# Side-chain edits in a minibinder against a Candidatus Omnitrophota cytoplasmic protein

The target is a cytoplasmic protein from unclassified Candidatus Omnitrophota, or possibly one domain of it: MIQDHTRHIGILTVSLHIPSAQSLKMKRSVLKSLKDRIRSKYNVSIAELDGQDKWQVAVLGVVMINADNRYLDGCLNDVLSFVENSNEAILCDHKIEFC

The starting design is a minibinder of 92 residues: HPDLTPREVRRLVRREAREFKRAFRRALRRARRRGEPIEVERELDVGRGVSQRIAVEGPAGSPRFSYSFSNTQGRNPRLRRLVRLTLRRALQ

Predicted starting complex, target first:
């Protein structure tokens, strides 16, 4: 039987601008590459939340579960730094929440 | 507002973190005494389209924290990063 244990959920939402995208297909390729690279480095779930019908904007959601909020904060900020260093997308707004 | 220097930005962000901690402690005491949920939100605008928001809400035993950063013009990534990293250190 699973009992209640300390667990936290960290949620990162980012809004992106992709100025080089000239089609939805090109945008999807940029986002897929970015999402795949993030998933390969971090134990997170990631999905596009908004902007699917636009060429140059996207909203991504990233979620992680852990017993330690400091670990979640560190990992989600590392994901942010990864996105900030991307040449393909410009980070505009972001929000981090802990539950 | 005139453009703030990095030192001035760090000072403001650190001050906001302290004020948030004070407001949270007061709200937590009231919530425990009265059985009411916590609700605290503070926002700091550092100019050039960059702002931060810190919030906590929910029951005293299980408060939910969030922080967010806006860069509405998308043109001040260094300022946004300065604000983000400063706040992160100040809240630890």
């Amino acid at each position: 039987m699973i009992q209640d244990h300390t667990r936290h959920i960290g949620i990162l939402t980012v809004s992106l601008h992709i100025p080089s995208a000239q089609s939805l297909k090109m945008k999807r390729s940029v986002l897929k590459s970015l999402k795949d690279r993030i998933r390969s480095k971090y134990n997170v779930s990631i999905a596009e939340l908004d902007g699917q019908d636009k060429w140059q904007v996207a909203v991504l959601g990233v979620v992680m579960i852990n017993a330690d909020n400091r670990y979640l904060d560190g990992c989600l900020n590392d994901v942010l730094s990864f996105v900030e260093n991307s040449n393909e997308a410009i980070l505009c707004d972001h929000k981090i929440e802990f539950c | 507002h005139p453009d703030l220097t990095p030192r001035e930005v760090r000072r403001l962000v650190r001050r906001e973190a302290r004020e948030f901690k004070r407001a949270f402690r007061r709200a937590l005491r009231r919530a425990r005494r009265r059985g009411e949920p916590i609700e605290v939100e503070r926002e700091l605008d550092v100019g050039r389209g960059v702002s931060q928001r810190i919030a906590v809400e929910g029951p005293a035993g299980s408060p939910r924290f969030s922080y967010s950063f806006s860069n509405t013009q998308g043109r001040n990534p260094r300022l946004r990063r300065l604000v983000r990293l400063t706040l992160r250190r100040a809240l630890q």

The site on the target combines a strand, running from Ile90 to Cys99, with a helical surface bearing Asp73, Asn77, Leu80, Ser81 and Glu84. The binder's third strand pairs with the target strand through backbone hydrogen bonds, while its second helix presents arginines to the helical surface. All structures here are modelled, so every effect on binding should be read as a prediction, not a measurement. Each design is made from and compared with the current lead, initially the starting sequence.

## 1. Phe65Asp, Phe69Leu and Arg80Lys

On the binder's strand, Phe65 and Phe69 pair with the backbones of target Phe98 and His94, respectively. On its helix, Arg80 lies against target Leu91 and forms a salt bridge with Glu84. Replacing all three gives a design that underperforms in silico by a wide margin. No reliable binding pose emerges, so contacts cannot show which edit is responsible.

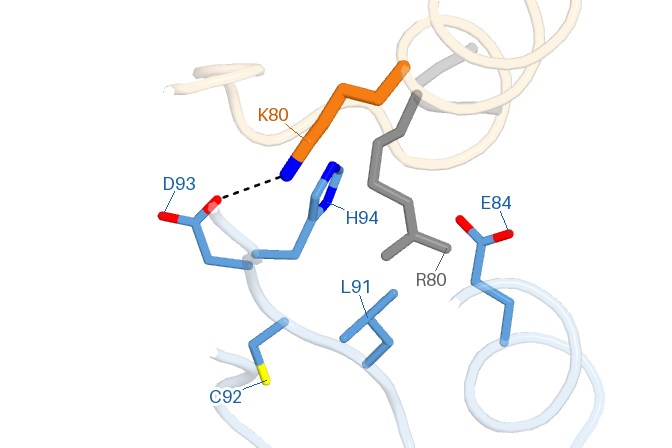
Binder edit Arg80Lys, with the old side chain in gray, the new one in orange, and target residues including Glu84, Leu91 and His94 in blue. Only one of the repeated predictions is pictured each time, with dashes for its possible hydrogen bonds; the text follows the consensus of the predictions, so the two can differ.

## 2. Tyr67Arg

Binder Tyr67, midway along the strand, hydrogen-bonds to target Asp73 and rests against Ile96 and Phe98. The arginine design outperforms the start in silico and becomes the current lead. Arg67 keeps the backbone pairing with target Ile96 and forms a salt bridge with Asp73, while binder Arg80 gains a hydrogen bond to the backbone of target Cys92. Matching the aspartate's negative charge probably outweighs the lost aromatic packing.

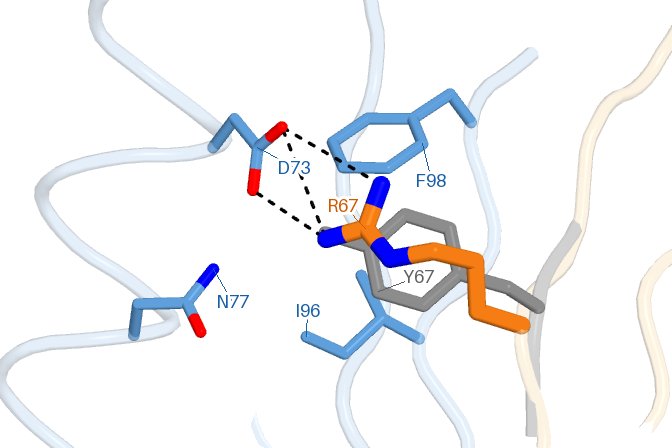
Tyr67Arg beside target Asp73, Asn77, Ile96 and Phe98.

## 3. Arg84Tyr

From the binder's helix, Arg84 hydrogen-bonds to target Asn77, contacts Leu80 and forms a salt bridge with Glu84. With tyrosine here, the design underperforms in silico. The ring meets target Asn77, Leu80 and His94 but reproduces neither polar interaction, and binder Arg80 loses its hydrogen bonds to the target backbone. Packing alone seems a poor substitute at this position.

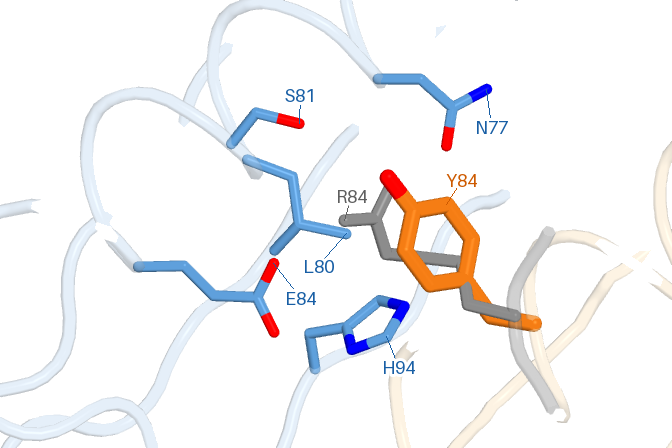
Arg84Tyr among target Asn77, Leu80, Glu84 and His94.

## 4. Phe65Arg, Gln73Phe and Arg81Asp

Binder Phe65 pairs with target Phe98, loop residue Gln73 grazes target Ile90 and Cys92, and helix residue Arg81 forms a salt bridge with target Glu84. In silico, the combined edits severely underperform the current lead. The complex has no dependable pose. Repulsion between the new aspartate and target Glu84 is plausible, but cannot be separated from the other changes.

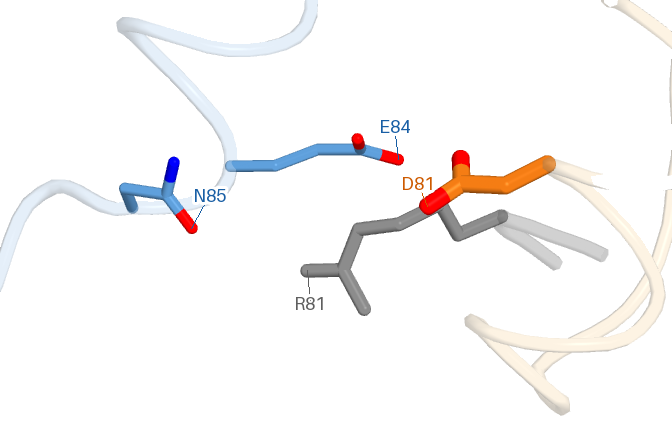
Arg81Asp with target Glu84 and Asn85.

## 5. Phe69Tyr, Arg80Asp and Arg81Met

Binder Phe69 pairs with and leans on target His94. Binder Arg80 and Arg81 both form salt bridges with target Glu84, and the former also bonds to the target strand. This design underperforms heavily in silico. Tyr69 only brushes target His94, Met81 finds no lasting partner, and Asp80 puts a negative charge near target Glu84. Binder Asn71 also loses its hydrogen bond to target Asp93. Repulsion and loosened strand pairing may both contribute.

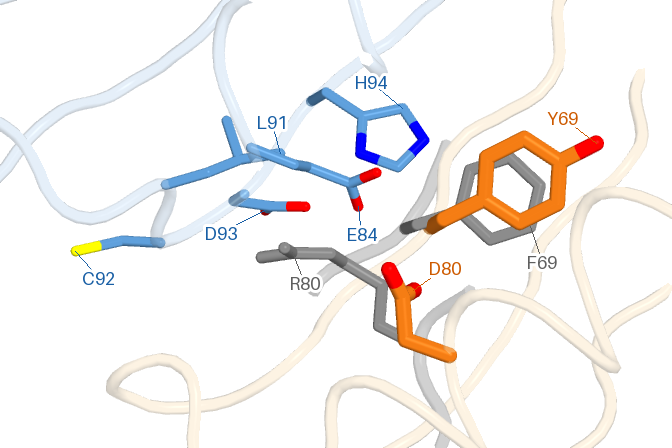
Arg80Asp and Phe69Tyr near target Glu84, Leu91 and His94.

## 6. Phe65Tyr

Binder Phe65 engages target Phe98 through a backbone hydrogen bond. The tyrosine design performs about as well in silico as the current lead, which is retained. Tyr65 preserves the bond and adds packing against the same residue, apparently to little effect.

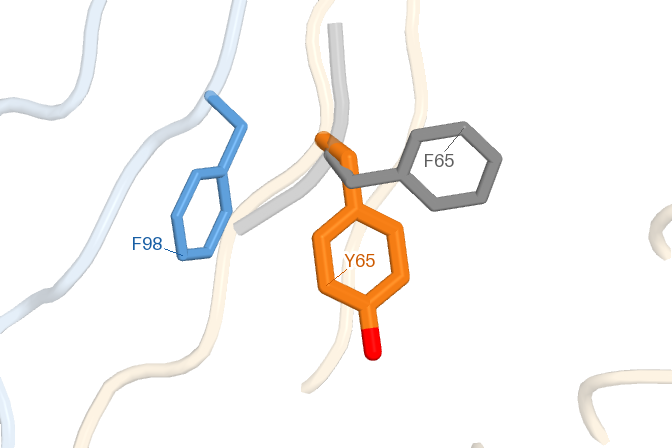
Phe65Tyr next to target Phe98.

## 7. Arg64Tyr

One position earlier in the binder's strand, Arg64 rests against target Cys99. The edit makes no clear difference in silico and is not kept. Tyr64 maintains that contact and both touches and hydrogen-bonds to target Glu97, suggesting that extra contacts at this end of the strand are worth little.

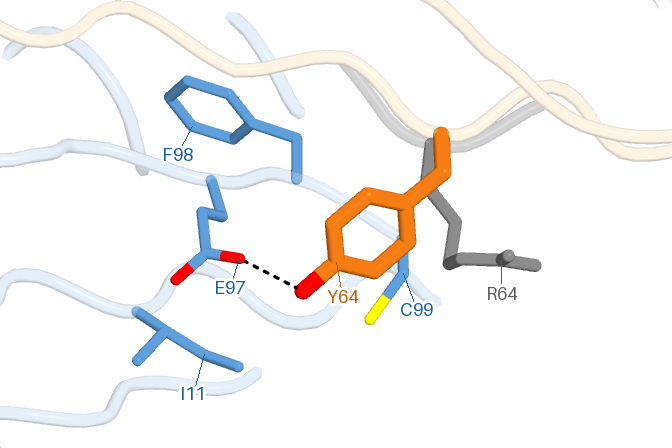
Arg64Tyr alongside target Glu97, Phe98 and Cys99.

## 8. Phe69Val

Binder Phe69 meets target His94 through both backbone pairing and packing. The valine design outperforms in silico by a large margin and takes over as the current lead. Val69 retains both interactions. Elsewhere, binder Arg67 now lies against target Ile96, and binder Arg80 loses its bond to target Cys92. These small shifts do not explain so large a gain, though a compact, β-branched residue favors strand geometry and may let the chains fit together more easily.

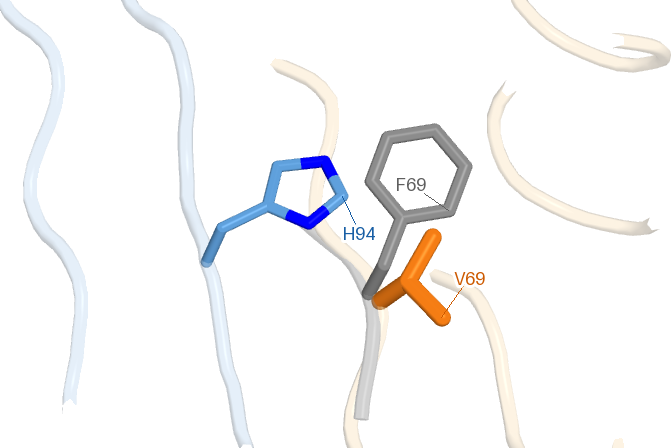
Phe69Val opposite target His94.

## 9. Arg64Lys, Arg84Met and Leu85Phe

Binder Arg64 contacts target Cys99, and helix residue Leu85 skims target Asn77. Binder Arg84 now makes polar contacts with target Asn77, Ser81 and Glu84. Together the edits underperform in silico. Met84 still lies against target Leu80 and His94 but lacks the polar contacts, Lys64 hardly reaches the target, and Phe85 has no stable partner. The loss at position 84 echoes design 3 and is a likely cause, although it is not isolated here.

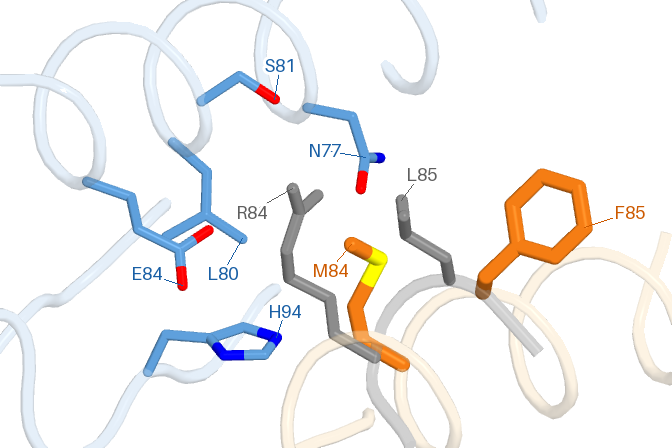
Arg84Met and Leu85Phe with target Asn77, Leu80, Ser81, Glu84 and His94.

## 10. Arg80Tyr

Binder Arg80 lies across target Glu84 and Leu91, forming a salt bridge with the first and a hydrogen bond to the backbone of the second. In silico, tyrosine roughly matches it, and the current lead stands. Tyr80 sits against target Leu91 and His94 and hydrogen-bonds to the histidine, while binder Arg81 adds packing against target Glu84. The new contacts appear to compensate for those given up.

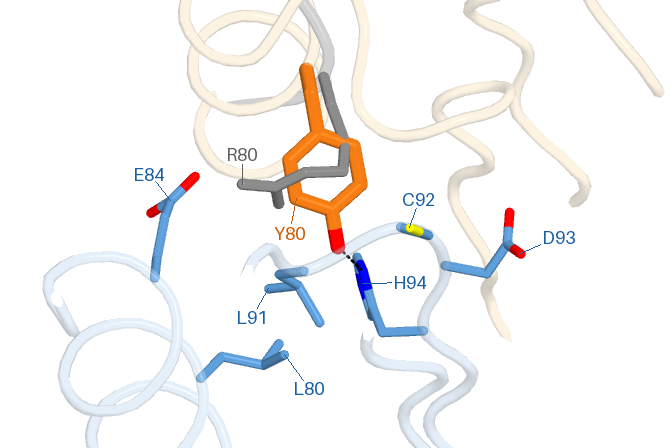
Arg80Tyr near target Glu84, Leu91 and His94.

## 11. Arg67Tyr

Binder Arg67 forms a salt bridge with target Asp73 and both pairs with and rests on Ile96. Restoring the original tyrosine, now alongside Val69, underperforms in silico. Tyr67 keeps the contacts with target Ile96 and hydrogen-bonds to Asp73 and Asn77, while binder Arg80 shifts its hydrogen bond from target Leu91 to His94. As in design 2, the aspartate seems better served by a charged partner.

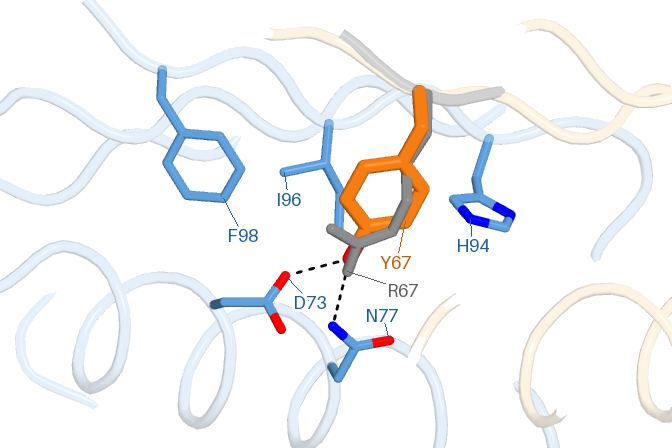
Arg67Tyr facing target Asp73, Asn77 and Ile96.

## 12. Arg80Trp

Tryptophan replaces binder Arg80, which has both polar and packing contacts with target Glu84 and Leu91. The result underperforms the current lead in silico. Trp80 spreads over target Leu80, Glu84, Leu91 and His94 without a hydrogen bond, and binder Arg84 loses its bond to target Ser81. Since tyrosine is tolerated, the likely problem is the larger ring or the lack of a compensating polar contact.

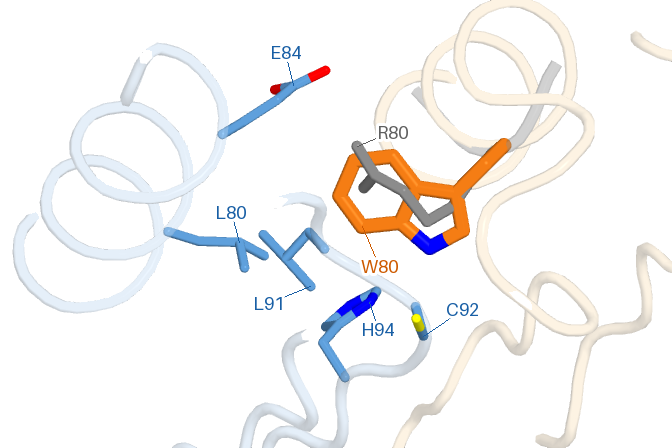
Arg80Trp among target Leu80, Glu84, Leu91 and His94.

## 13. Asn71Asp, Arg80Tyr and Arg88Ala

Binder loop residue Asn71 touches target Cys92 and makes a backbone hydrogen bond to Asp93. In the binder's helix, Arg80 and Arg88 form salt bridges with target Glu84 and Asp73, respectively. The design comes out about level in silico and is not carried forward. Asp71 pairs with the backbone of target Cys92, Tyr80 again bonds to target His94, and Ala88 scarcely reaches target Asn77. The Arg88 salt bridge may be dispensable while binder Arg67 remains, or the other edits may mask its loss.

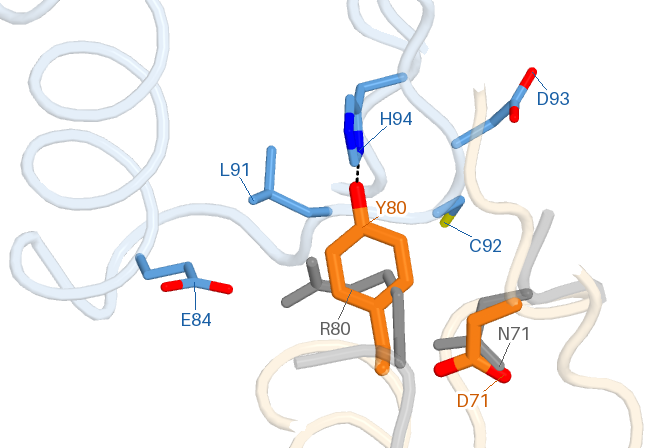
Arg80Tyr and Asn71Asp with target Leu91, Cys92, Asp93 and His94.

## 14. Ser70Lys, Thr72Pro and Arg80Tyr

At the end of the binder's strand, Ser70 lightly touches target Cys92 and Asp93, while Thr72 in the following loop has no consistent contact. Binder Arg80 engages target Glu84 and Leu91. This combination outperforms in silico, and all three edits pass into the current lead.

Lys70 lies against target Asp93, Pro72 grazes it, and Tyr80 repeats its contacts with target Leu91 and His94. Because Arg80Tyr alone is neutral, the gain probably involves one or both of the other edits. Lysine may complement the aspartate's charge, though no salt bridge appears, and proline may stiffen the loop.

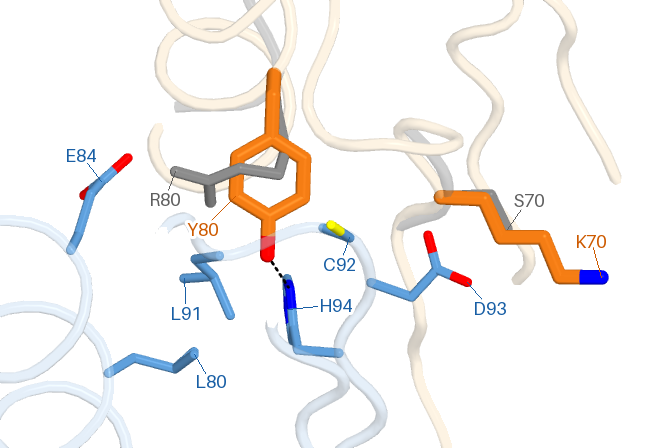
Arg80Tyr and Ser70Lys beside target Glu84, Leu91, Asp93 and His94.

## 15. Leu85Tyr

Binder Leu85 makes only glancing contact with target Asn77. The tyrosine design is on a par with the current lead in silico and is set aside. Tyr85 just reaches target Ser81 and Glu84, and binder Arg84 regains its bond to target Ser81. The position seems too peripheral for the larger side chain to help.

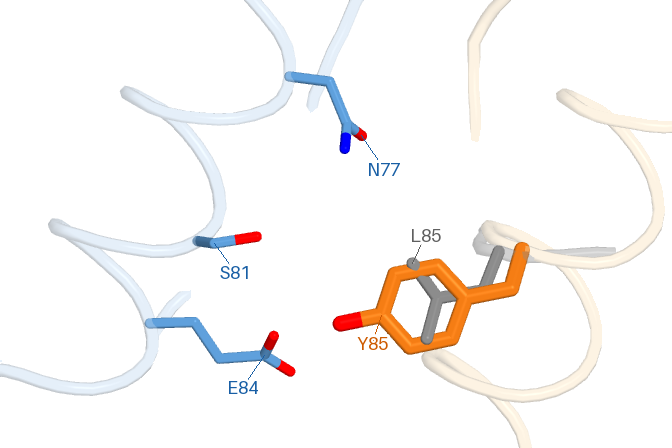
Leu85Tyr near target Asn77, Ser81 and Glu84.

## 16. Asn71Trp

In the current lead, Asn71 makes backbone hydrogen bonds to target Cys92 and Asp93. Tryptophan here underperforms sharply in silico. Trp71 keeps the pairing with target Cys92 and presses against it and Leu91, but the bond to Asp93 disappears. That loss, or the difficulty of fitting a bulky ring into the loop, may account for the decline.

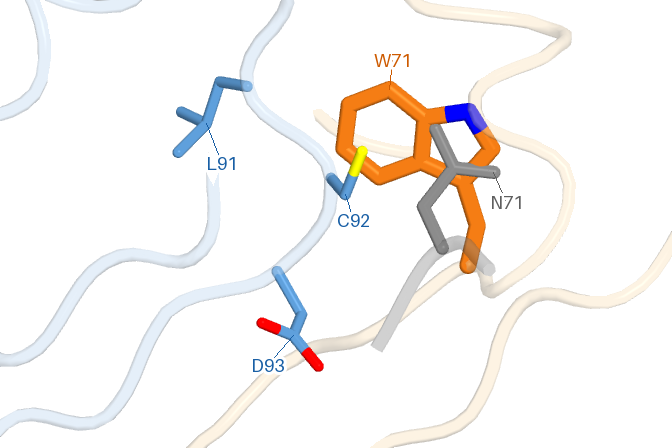
Asn71Trp alongside target Leu91, Cys92 and Asp93.

## 17. Gln92Asn

The binder's C-terminal residue, Gln92, is in marginal contact with target Asp73. Shortening it leaves performance in silico essentially unchanged, so the current lead remains. Asn92 hydrogen-bonds to that aspartate, but a bond from a presumably mobile chain end may add little.

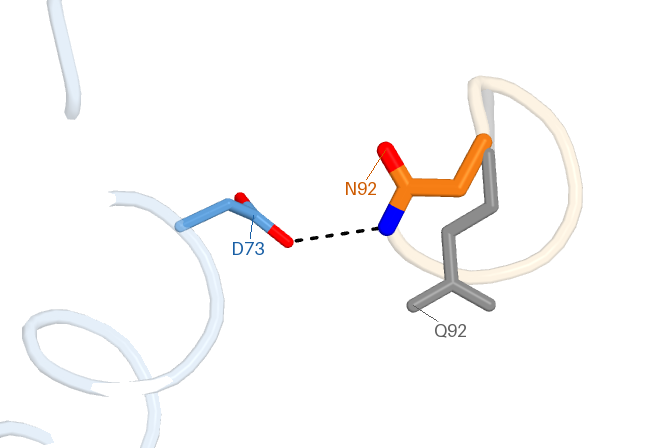
Gln92Asn next to target Asp73.

## 18. Phe65Leu, Arg67Tyr and Arg88Ser

Binder Phe65 pairs with target Phe98, while binder Arg67 and Arg88 both form salt bridges with target Asp73. In silico the edited design roughly equals the current lead without replacing it. Tyr67 and Ser88 each hydrogen-bond to target Asp73 and Asn77, Leu65 and Tyr67 both rest on target Phe98, and binder Asn71 and Arg84 gain contacts. This network may offset the cost that Arg67Tyr carries alone, so a salt bridge to the aspartate appears replaceable.

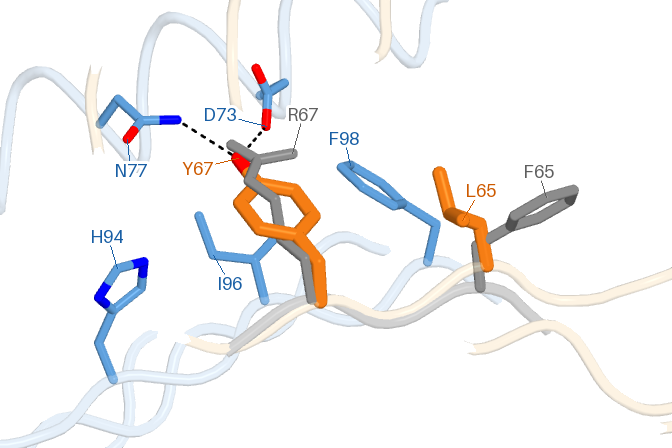
Arg67Tyr and Phe65Leu with target Asp73, Asn77, Ile96 and Phe98.

## 19. Arg67Pro

Proline replaces binder Arg67, the strand residue that engages target Asp73 and Ile96. The design greatly underperforms in silico. Pro67 retains packing and a backbone hydrogen bond with target Ile96, but the salt bridge is gone, and binder Arg84 loses its bond to target Asn77. Proline has no amide hydrogen and restricts the backbone, so it probably strains the strand while offering the aspartate nothing.

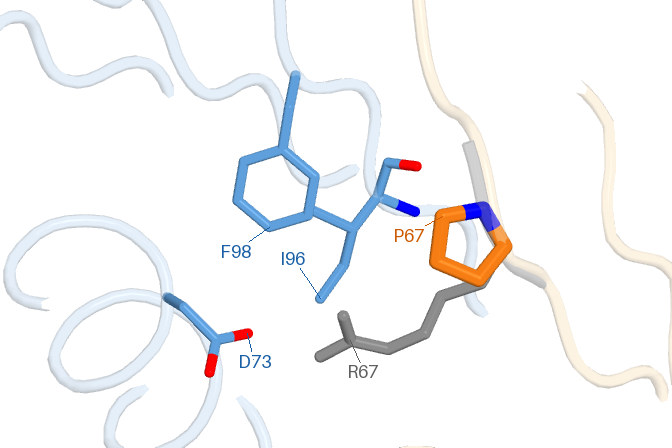
Arg67Pro opposite target Asp73, Ile96 and Phe98.

## What the target wants from a binder

The best overall is design 14, which carries Tyr67Arg, Phe69Val, Ser70Lys, Thr72Pro and Arg80Tyr. It far outperforms the start in silico, and its interface is predicted with confidence.

Its sequence is: HPDLTPREVRRLVRREAREFKRAFRRALRRARRRGEPIEVERELDVGRGVSQRIAVEGPAGSPRFSRSVKNPQGRNPRLYRLVRLTLRRALQ

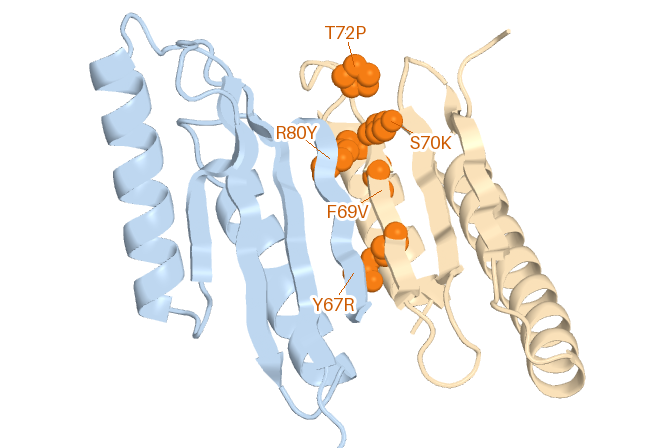
The final complex, with the target in pale blue, the binder in pale orange, and side chains that differ from the start as orange spheres.

The predictions favor a binder whose backbone pairs with target Phe98, Ile96, His94 and Cys92 through positions 65, 67, 69 and 71. Along this stretch they prefer compact valine to phenylalanine at 69, and arginine at 67 to meet target Asp73, although tyrosine can serve there when accompanied by other edits. Lys70 and Pro72, near target Asp93, are favored as part of a set with Tyr80.

On the binder's helix, the predictions favor arginine at 84, where it combines packing with polar contacts to target Asn77 and Glu84. Position 80 accepts arginine or tyrosine, both of which pack and hydrogen-bond. Binder Arg81 and Arg88 add salt bridges, but neither is tested alone, and the latter can be replaced in some combinations. Extra contacts from binder positions 64, 65, 85 and 92 bring no clear computed benefit.

Predicted binding suffers with proline at 67, tryptophan at 71 or 80, and side chains at 84 that offer only packing. Acidic residues facing target Glu84 also look unfavorable, although that evidence comes only from designs with several edits.